Engineer: The target is a DUF6566 domain-containing protein from Burkholderia, with this sequence: MQEATHPPTTELYRGHEIQVGARRNARGGWLPEIAMYRDGRPVDCPMPEPGGPQWQTAAEAVRDGLERGRYVIDHGEAFE

The binder is an antibody Fv, starting as: VH: QVQLVQSGAEVKKPGSSVKVSCKASGYGIILHAMNWVRQAPGQGLEWIGQIYPFYDITNYNAKFQGRVTITVDKSTTTAYMELSSLRSEDTAVYFCAGGTSSKPGDYREYWGQGTTVTVSS VL: DIQMTQSPSSLSASVGDRVTITCKASQDISIVLAWYQQKPGKAPKFLIYYASELGWGVPDRFSGSGSGTDFTLTISSLQPEDFATYFCQQLWGYPWTFGQGTKLEIK

A model of the two together, with the target as the first chain:
Amino acid sequence: MQEATHPPTTELYRGHEIQVGARRNARGGWLPEIAMYRDGRPVDCPMPEPGGPQWQTAAEAVRDGLERGRYVIDHGEAFE
Amino acid sequence: QVQLVQSGAEVKKPGSSVKVSCKASGYGIILHAMNWVRQAPGQGLEWIGQIYPFYDITNYNAKFQGRVTITVDKSTTTAYMELSSLRSEDTAVYFCAGGTSSKPGDYREYWGQGTTVTVSS
Amino acid sequence: DIQMTQSPSSLSASVGDRVTITCKASQDISIVLAWYQQKPGKAPKFLIYYASELGWGVPDRFSGSGSGTDFTLTISSLQPEDFATYFCQQLWGYPWTFGQGTKLEIK
Repeated sequence: MQEATHPPTTELYRGHEIQVGARRNARGGWLPEIAMYRDGRPVDCPMPEPGGPQWQTAAEAVRDGLERGRYVIDHGEAFE
Repeated sequence: QVQLVQSGAEVKKPGSSVKVSCKASGYGIILHAMNWVRQAPGQGLEWIGQIYPFYDITNYNAKFQGRVTITVDKSTTTAYMELSSLRSEDTAVYFCAGGTSSKPGDYREYWGQGTTVTVSS
Repeated sequence: DIQMTQSPSSLSASVGDRVTITCKASQDISIVLAWYQQKPGKAPKFLIYYASELGWGVPDRFSGSGSGTDFTLTISSLQPEDFATYFCQQLWGYPWTFGQGTKLEIK
């Protein structure tokens, strides 16, 4: 119940590797778990905030995580 | 260095509107929610609503539905909260706040300095 | 709306004391609760999310516990900078609501 997870999906995008799994949160929804790499080195990607949007299915959460990863790579999400 | 800098104090008449700004520096406002919270003199905290620009989602406290609009200008990295049909009970300090995390255990929240809005008849 | 009720409304304590503040939700909110500290004239400062997880840079003398409807914030050894008002907030359902606050004063 509280430990439900979904195996990661991997996407190669503009020289980066985006790995996205999904986990259930305390509100019973699904959140993406994002890990990104370039040339084997970790690249930061903002994680979902407490109380933020959540998804009804693991597949939706994975899709969201991939979109967030691509956005960071395309726009350099940062405190610019 | 993250900063949320809000616009200055406002004195308003009942029935008018106020638009408070919150300029973000060092804080990515597209992938994060921006929340608005107010505090009447000597009182507790009240959540007004939020915007989550990446998803094009706004959520408002129903108490303010129809009177509040929360927006973000991406080009200036500035969030806005506009409250219309002001009443004396809308007198409060208005705060913007947002959080960020890149890994477990490093969640941080940043708050603006507050904007005092006084509604007097 | 989910009501959050804090106890006590105020309390006096000395540096070094262990203090406990409670927060009760009007319905089951699982562990989806945050704690904040606020000093006069200042914005709130985030302490704890998901009932027990410390925010970045928050001293480990702060701890949170509870689930369902009953929650506790504990300061294990009170320091001079801890005198403030403390608020809980539920993040389970909109609108997100705060408790009325607990003022912690120096004895």

How does it sit?

Analyst: Every structure and outcome here is computed, so however believable, none is a measurement. Numbering is sequential along each chain; binder residues carry VH or VL, and all others are the target's.

VH Ile30, VH Leu31 and VH Phe54 gather around Tyr71 on a target helix, where VH Tyr55 hydrogen-bonds to Asp64 and Arg68. Both chains hold the target loop from Pro46 to Pro53, and VL also covers the target's Ala26 and Arg27.

Engineer: What happens with VH Gly26→Asp and VH Leu31→Thr?

Analyst: Computed binding goes down. VH Thr31 keeps Tyr71 and adds a backbone hydrogen bond to Arg68, but no longer reaches Pro46, while VH Asp26 finds no lasting partner. The lost nonpolar contact may outweigh the gains, which include VH Tyr52 reaching Glu49 and Arg68.

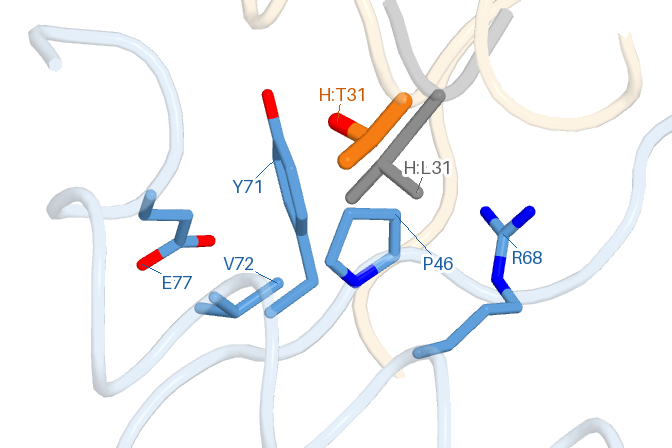
VH Leu31→Thr near Pro46, Arg68 and Tyr71, with the old side chain gray, the new one orange and target residues blue. In every panel, a dashed line is a polar contact in that particular model; the text follows the consensus of the predictions, so the two can differ.

Engineer: And VH Tyr52→Lys with VL Tyr94→Phe?

Analyst: This mutant is predicted to bind more weakly. The original tyrosines rest on Pro53 and graze Gly51, respectively. Their replacements cannot be placed reliably, so a lost fit between ring and proline is only a guess.

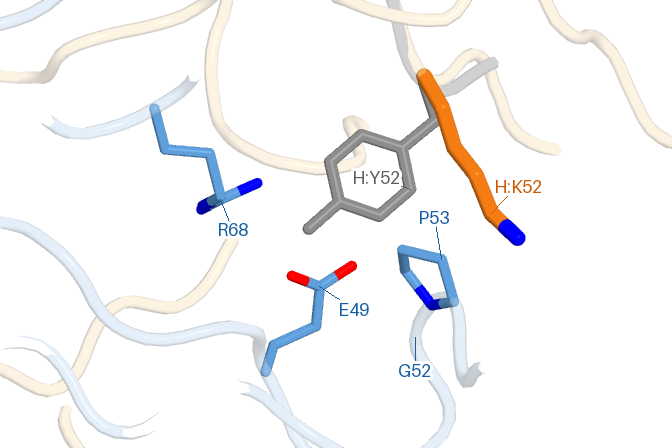
VH Tyr52→Lys beside target Glu49, Gly52 and Pro53.

Engineer: How about VH His32→Arg and VH Phe54→Tyr?

Analyst: Computed binding is about level, so the starting design stays. VH Arg32 keeps Pro46 and trades a hydrogen bond to Glu49 for contact with Phe79. VH Tyr54 holds Tyr71 but leaves Glu67 and Arg68. The gains and losses may cancel.

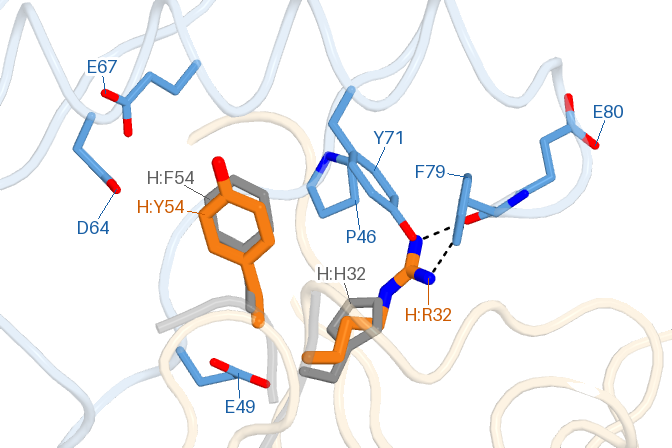
VH His32→Arg and VH Phe54→Tyr among target Pro46, Glu49, Tyr71 and Phe79.

Engineer: What do VH Gly28→Asn and VH Leu31→Trp do?

Analyst: The calculation strongly disfavors them, and yields no trustworthy arrangement. VH Gly28 has no stable contact to lose, whereas VH Leu31 lies against Pro46 and Tyr71, where tryptophan may be too bulky.

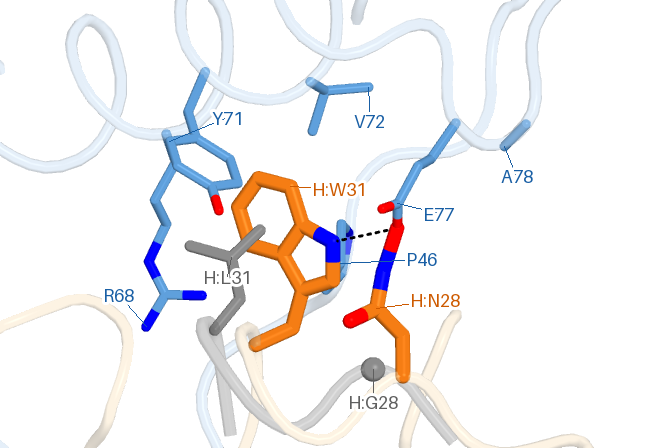
VH Gly28→Asn and VH Leu31→Trp near target Pro46, Tyr71 and Glu77.

Engineer: What about VH Tyr107→Leu with VL Tyr49→Gly?

Analyst: That is expected to be a weaker binder. Both tyrosines lie against Pro50, with VH Tyr107 also meeting Glu49, and neither replacement stays in touch with the target. VL Val32 loses Ala26 and Arg27 too. Aromatic faces suit proline rings, so uncovering Pro50 probably contributes.

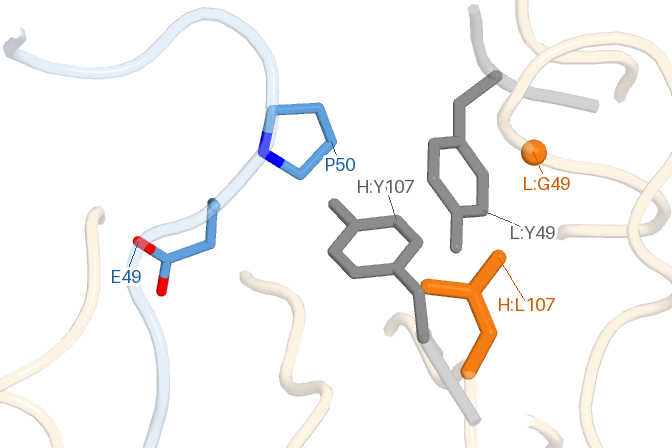
VH Tyr107→Leu and VL Tyr49→Gly around target Glu49 and Pro50.

Engineer: And VH Tyr52→Trp with VH Ser101→Met?

Analyst: This mutant is predicted to bind more tightly and becomes the best design so far. VH Trp52 extends the old Pro53 contact to Glu49 and Gly52. VH Met101 keeps the backbone hydrogen bond with Met47 and now also nestles against that residue. Both cover more of the loop, and either could supply the gain.

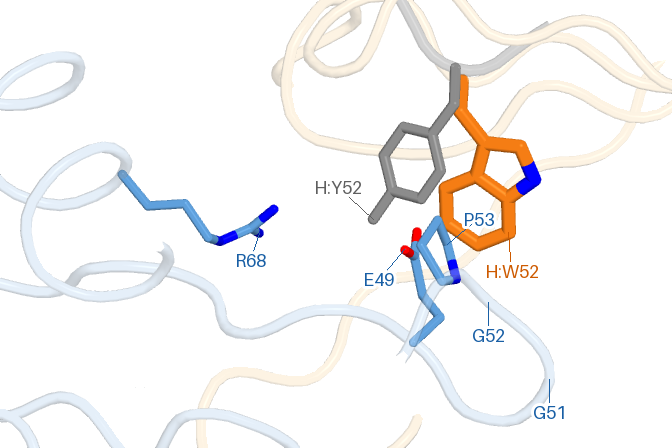
VH Tyr52→Trp alongside target Glu49, Gly52 and Pro53.

Engineer: From there, what of VH Phe54→Val and VH Ser102→Gly?

Analyst: Computed binding falls sharply, and the mutant's placement is uncertain. VH Phe54 spans Glu67, Arg68 and Tyr71, probably too wide a stretch for valine. VH Ser102 only brushes Cys45 to Met47, though glycine could loosen the binder's loop.

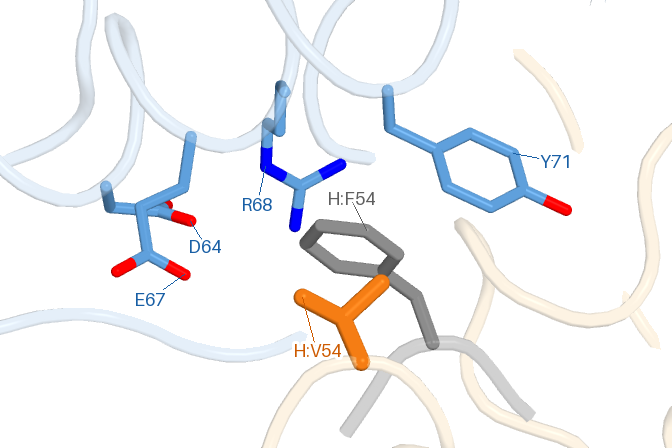
VH Phe54→Val facing target Glu67, Arg68 and Tyr71.

Engineer: How do VH Met101→Leu and VL Tyr50→Leu fare?

Analyst: Predicted binding hardly moves, and neither is kept. VH Leu101 reproduces methionine's backbone bond and packing with Met47, suggesting that another nonpolar side chain can serve. VL Leu50 lets go of Pro50 without an evident net cost.

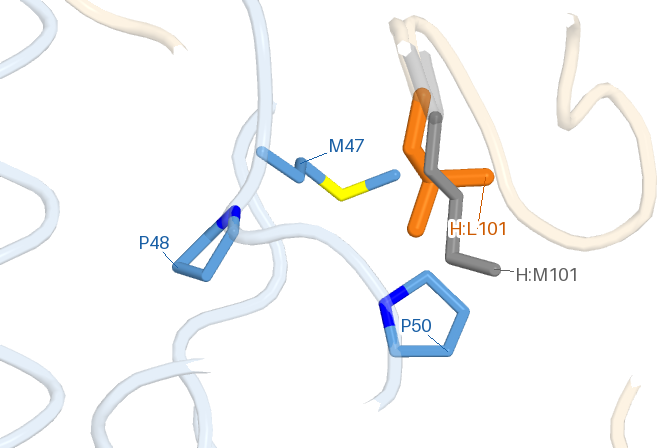
VH Met101→Leu near target Met47, Pro48 and Pro50.

Engineer: What about VH Lys103→Asp and VL Trp92→Gln?

Analyst: The calculation favors the pair, and both enter the best design so far. VH position 103 only skims Met47 before and after, and VL Gln92 lies against Arg27 as tryptophan does. These contacts do not explain the gain.

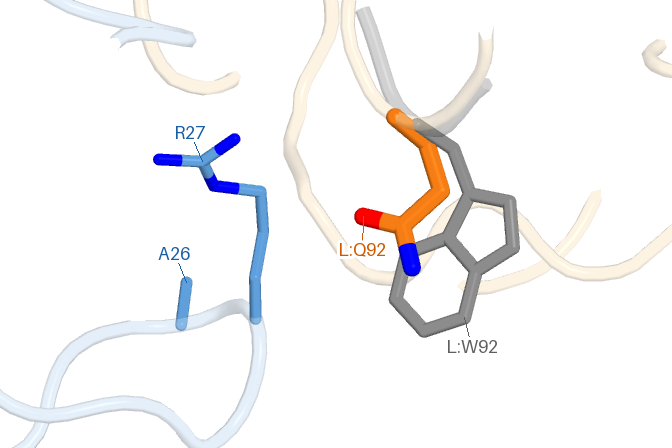
VL Trp92→Gln beside target Ala26 and Arg27.

Engineer: And VH Met101→Ser with VL Trp96→Phe?

Analyst: A much weaker binder is expected. VH Ser101 retains the backbone bond but gives up methionine's packing against Met47 and, in the current design, Pro50. VL Phe96 still meets Gly51. Lost nonpolar coverage is a likely cause, although the smaller ring may share the blame.

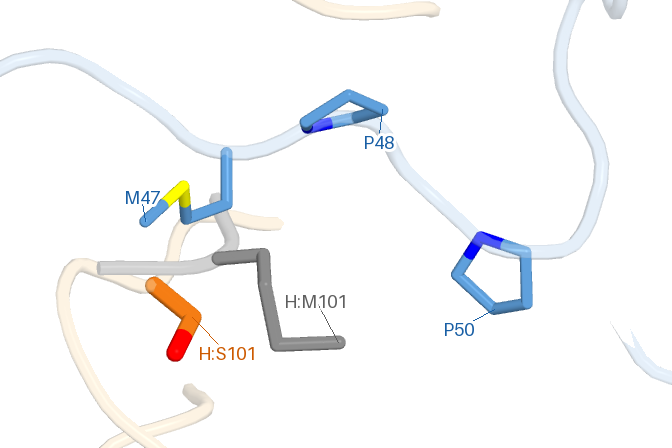
VH Met101→Ser next to target Met47 and Pro50.

Engineer: What follows from VH Tyr27→Asn and VH Leu31→Lys?

Analyst: Computed binding drops steeply, with no dependable picture of the complex. VH Tyr27 merely grazes Phe79 and Glu80, but VH Leu31 sits among Pro46, Arg68, Tyr71 and Phe79. Lysine would plausibly put a positive charge in largely nonpolar surroundings, next to an arginine.

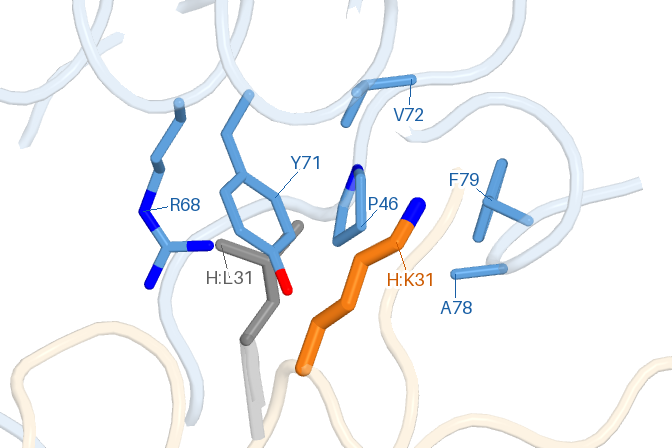
VH Leu31→Lys among target Pro46, Arg68, Tyr71 and Phe79.

Engineer: How about VL Val32→Asp and VL Gln92→Trp?

Analyst: Computed binding goes up, making this the best design so far. VL Asp32 turns valine's simple contact with Arg27 into a salt bridge. The restored VL Trp92 still lies against Arg27 and adds a backbone hydrogen bond to it. A firmer hold on this arginine probably outweighs the lost backbone bond from VH Ala33 to Glu49, though neither substitution is tested alone.

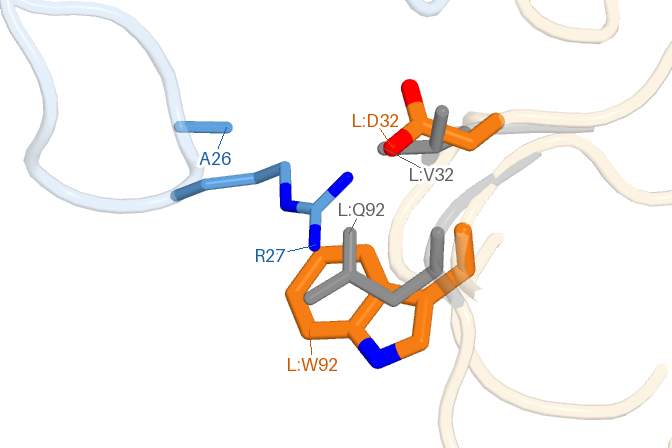
VL Val32→Asp and VL Gln92→Trp around target Ala26 and Arg27.

Engineer: What do VH Tyr27→Trp and VH Ile30→Lys give?

Analyst: The mutant is predicted to bind far more weakly. VH Trp27 brushes Ala78 and Phe79, where tyrosine has no lasting contact, and VH Lys30 meets Tyr71 as isoleucine does. Contacts even form elsewhere, so they do not account for the drop. Partly burying lysine's charge is one possible cost.

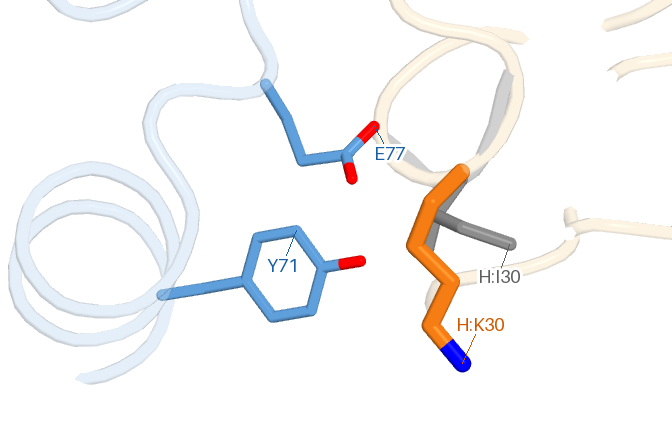
VH Ile30→Lys near target Tyr71 and Glu77.

Engineer: And VH Leu31→Asn with VL Tyr50→Arg?

Analyst: These are disfavored by the calculation. VH Asn31 keeps Tyr71 and forms hydrogen bonds with Arg68, but loses Pro46, as does VH His32. VL Arg50 leaves Pro50, and VL Leu91 leaves Gly51. As with threonine at VH position 31, new polar bonds seem a poor exchange for nonpolar packing.

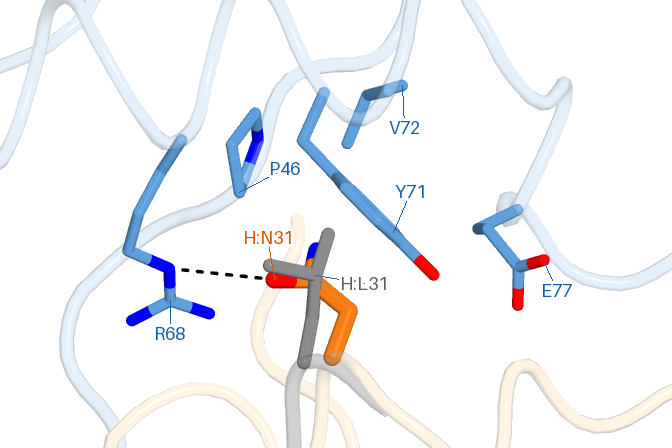
VH Leu31→Asn beside target Pro46, Arg68 and Tyr71.

Engineer: What happens with VH Met101→Phe and VL Tyr49→Val?

Analyst: The calculation has no real preference, so the best design so far stands. VH Phe101 keeps the backbone bond and Pro50 while shifting its other packing from Met47 to Glu49. VL Val49 still reaches Pro50. Elsewhere, VH Ala33 regains its bond to Glu49, perhaps offset by VH Asp103 nearing the like-charged Asp44 and VL Leu91 losing Gly51.

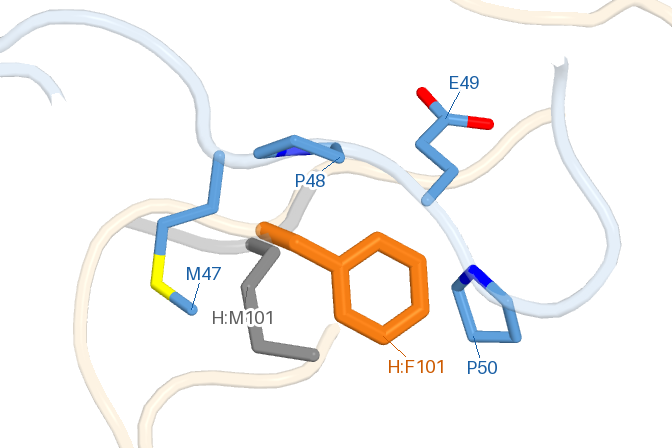
VH Met101→Phe alongside target Met47, Glu49 and Pro50.

Engineer: How do VH Phe54→Met and VH Tyr55→Ser fare?

Analyst: This is expected to be a far weaker binder, and its position on the target is unresolved. Besides phenylalanine's span across the helix, it gives up a tyrosine that rests on Pro53, Trp55 and Asp64 and hydrogen-bonds to Asp64 and Arg68. Serine is probably too short to do that.

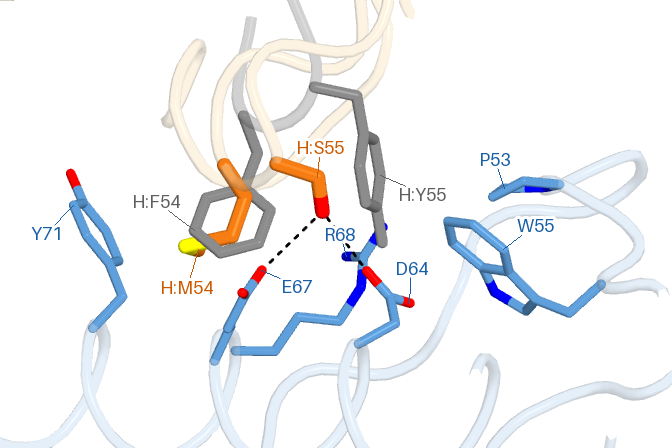
VH Phe54→Met and VH Tyr55→Ser facing target Trp55, Asp64, Arg68 and Tyr71.

Engineer: What about VH His32→Tyr and VH Met101→Glu?

Analyst: Computed binding goes down a long way, and the binder shifts. VH Tyr32 touches Glu49 but lacks histidine's hydrogen bond to it and the Pro46 contact. VH Glu101 abandons Met47 and Pro50, backbone bond included, and just skims Tyr71. A negative charge likely suits that nonpolar patch near Glu49 poorly.

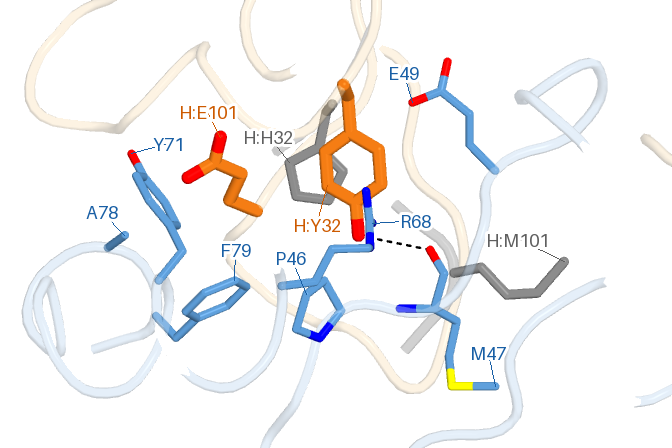
VH His32→Tyr and VH Met101→Glu near target Pro46, Met47, Glu49 and Tyr71.

Engineer: And VH Gly28→Lys with VH Phe54→Val?

Analyst: The pair is heavily disfavored by the calculation. VH Lys28 reaches Phe79 and Glu80, whereas glycine only grazes Glu77, but VH Val54 keeps just Tyr71, losing Glu67 and Arg68. VL Trp92 also loses its bond to Arg27. Both mutants carrying this valine fare badly, which points to the missing ring without isolating it.

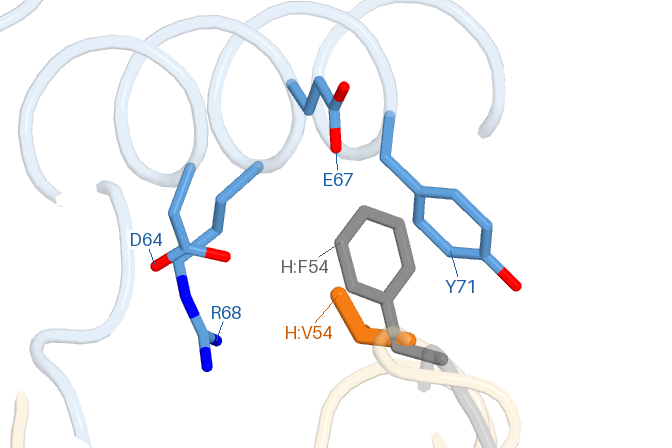
VH Phe54→Val beside target Asp64, Glu67, Arg68 and Tyr71.

Engineer: Which design comes out best overall?

Analyst: The one carrying VH Tyr52→Trp, VH Ser101→Met, VH Lys103→Asp and VL Val32→Asp, with VL Trp92 as at the start. It is predicted to bind far more tightly than the starting design, with a confidently modelled interface. Its sequence is: VH: QVQLVQSGAEVKKPGSSVKVSCKASGYGIILHAMNWVRQAPGQGLEWIGQIWPFYDITNYNAKFQGRVTITVDKSTTTAYMELSSLRSEDTAVYFCAGGTMSDPGDYREYWGQGTTVTVSS VL: DIQMTQSPSSLSASVGDRVTITCKASQDISIDLAWYQQKPGKAPKFLIYYASELGWGVPDRFSGSGSGTDFTLTISSLQPEDFATYFCQQLWGYPWTFGQGTKLEIK

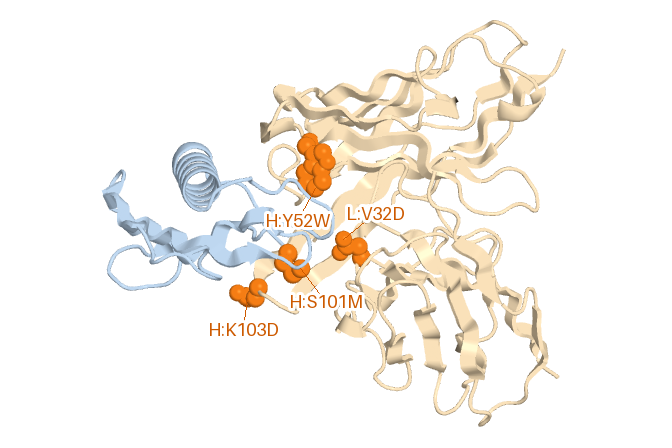
The whole final complex, with the target pale blue, the binder pale orange and side chains that differ from the start as orange spheres.

Engineer: So what does this target want from a binder?

Analyst: The substitutions come in pairs, so preferences at single positions are inferred. At the helix, the predictions favor aliphatic VH Ile30 and VH Leu31 around Tyr71, a ring at VH position 54, and VH Tyr55 bonding to Asp64 and Arg68. Along the proline-rich loop, they favor broad aromatics such as VH Trp52, VH Tyr107 and VL Trp96, plus methionine, leucine or phenylalanine at VH position 101 with its backbone bond to Met47 intact. At Arg27, they favor acidic VL Asp32 together with VL Trp92.

They disfavor mutants with lysine at VH position 30 or 52, polar or very bulky residues at VH position 31, glutamate or serine at VH position 101, or missing rings at VH positions 54 and 55.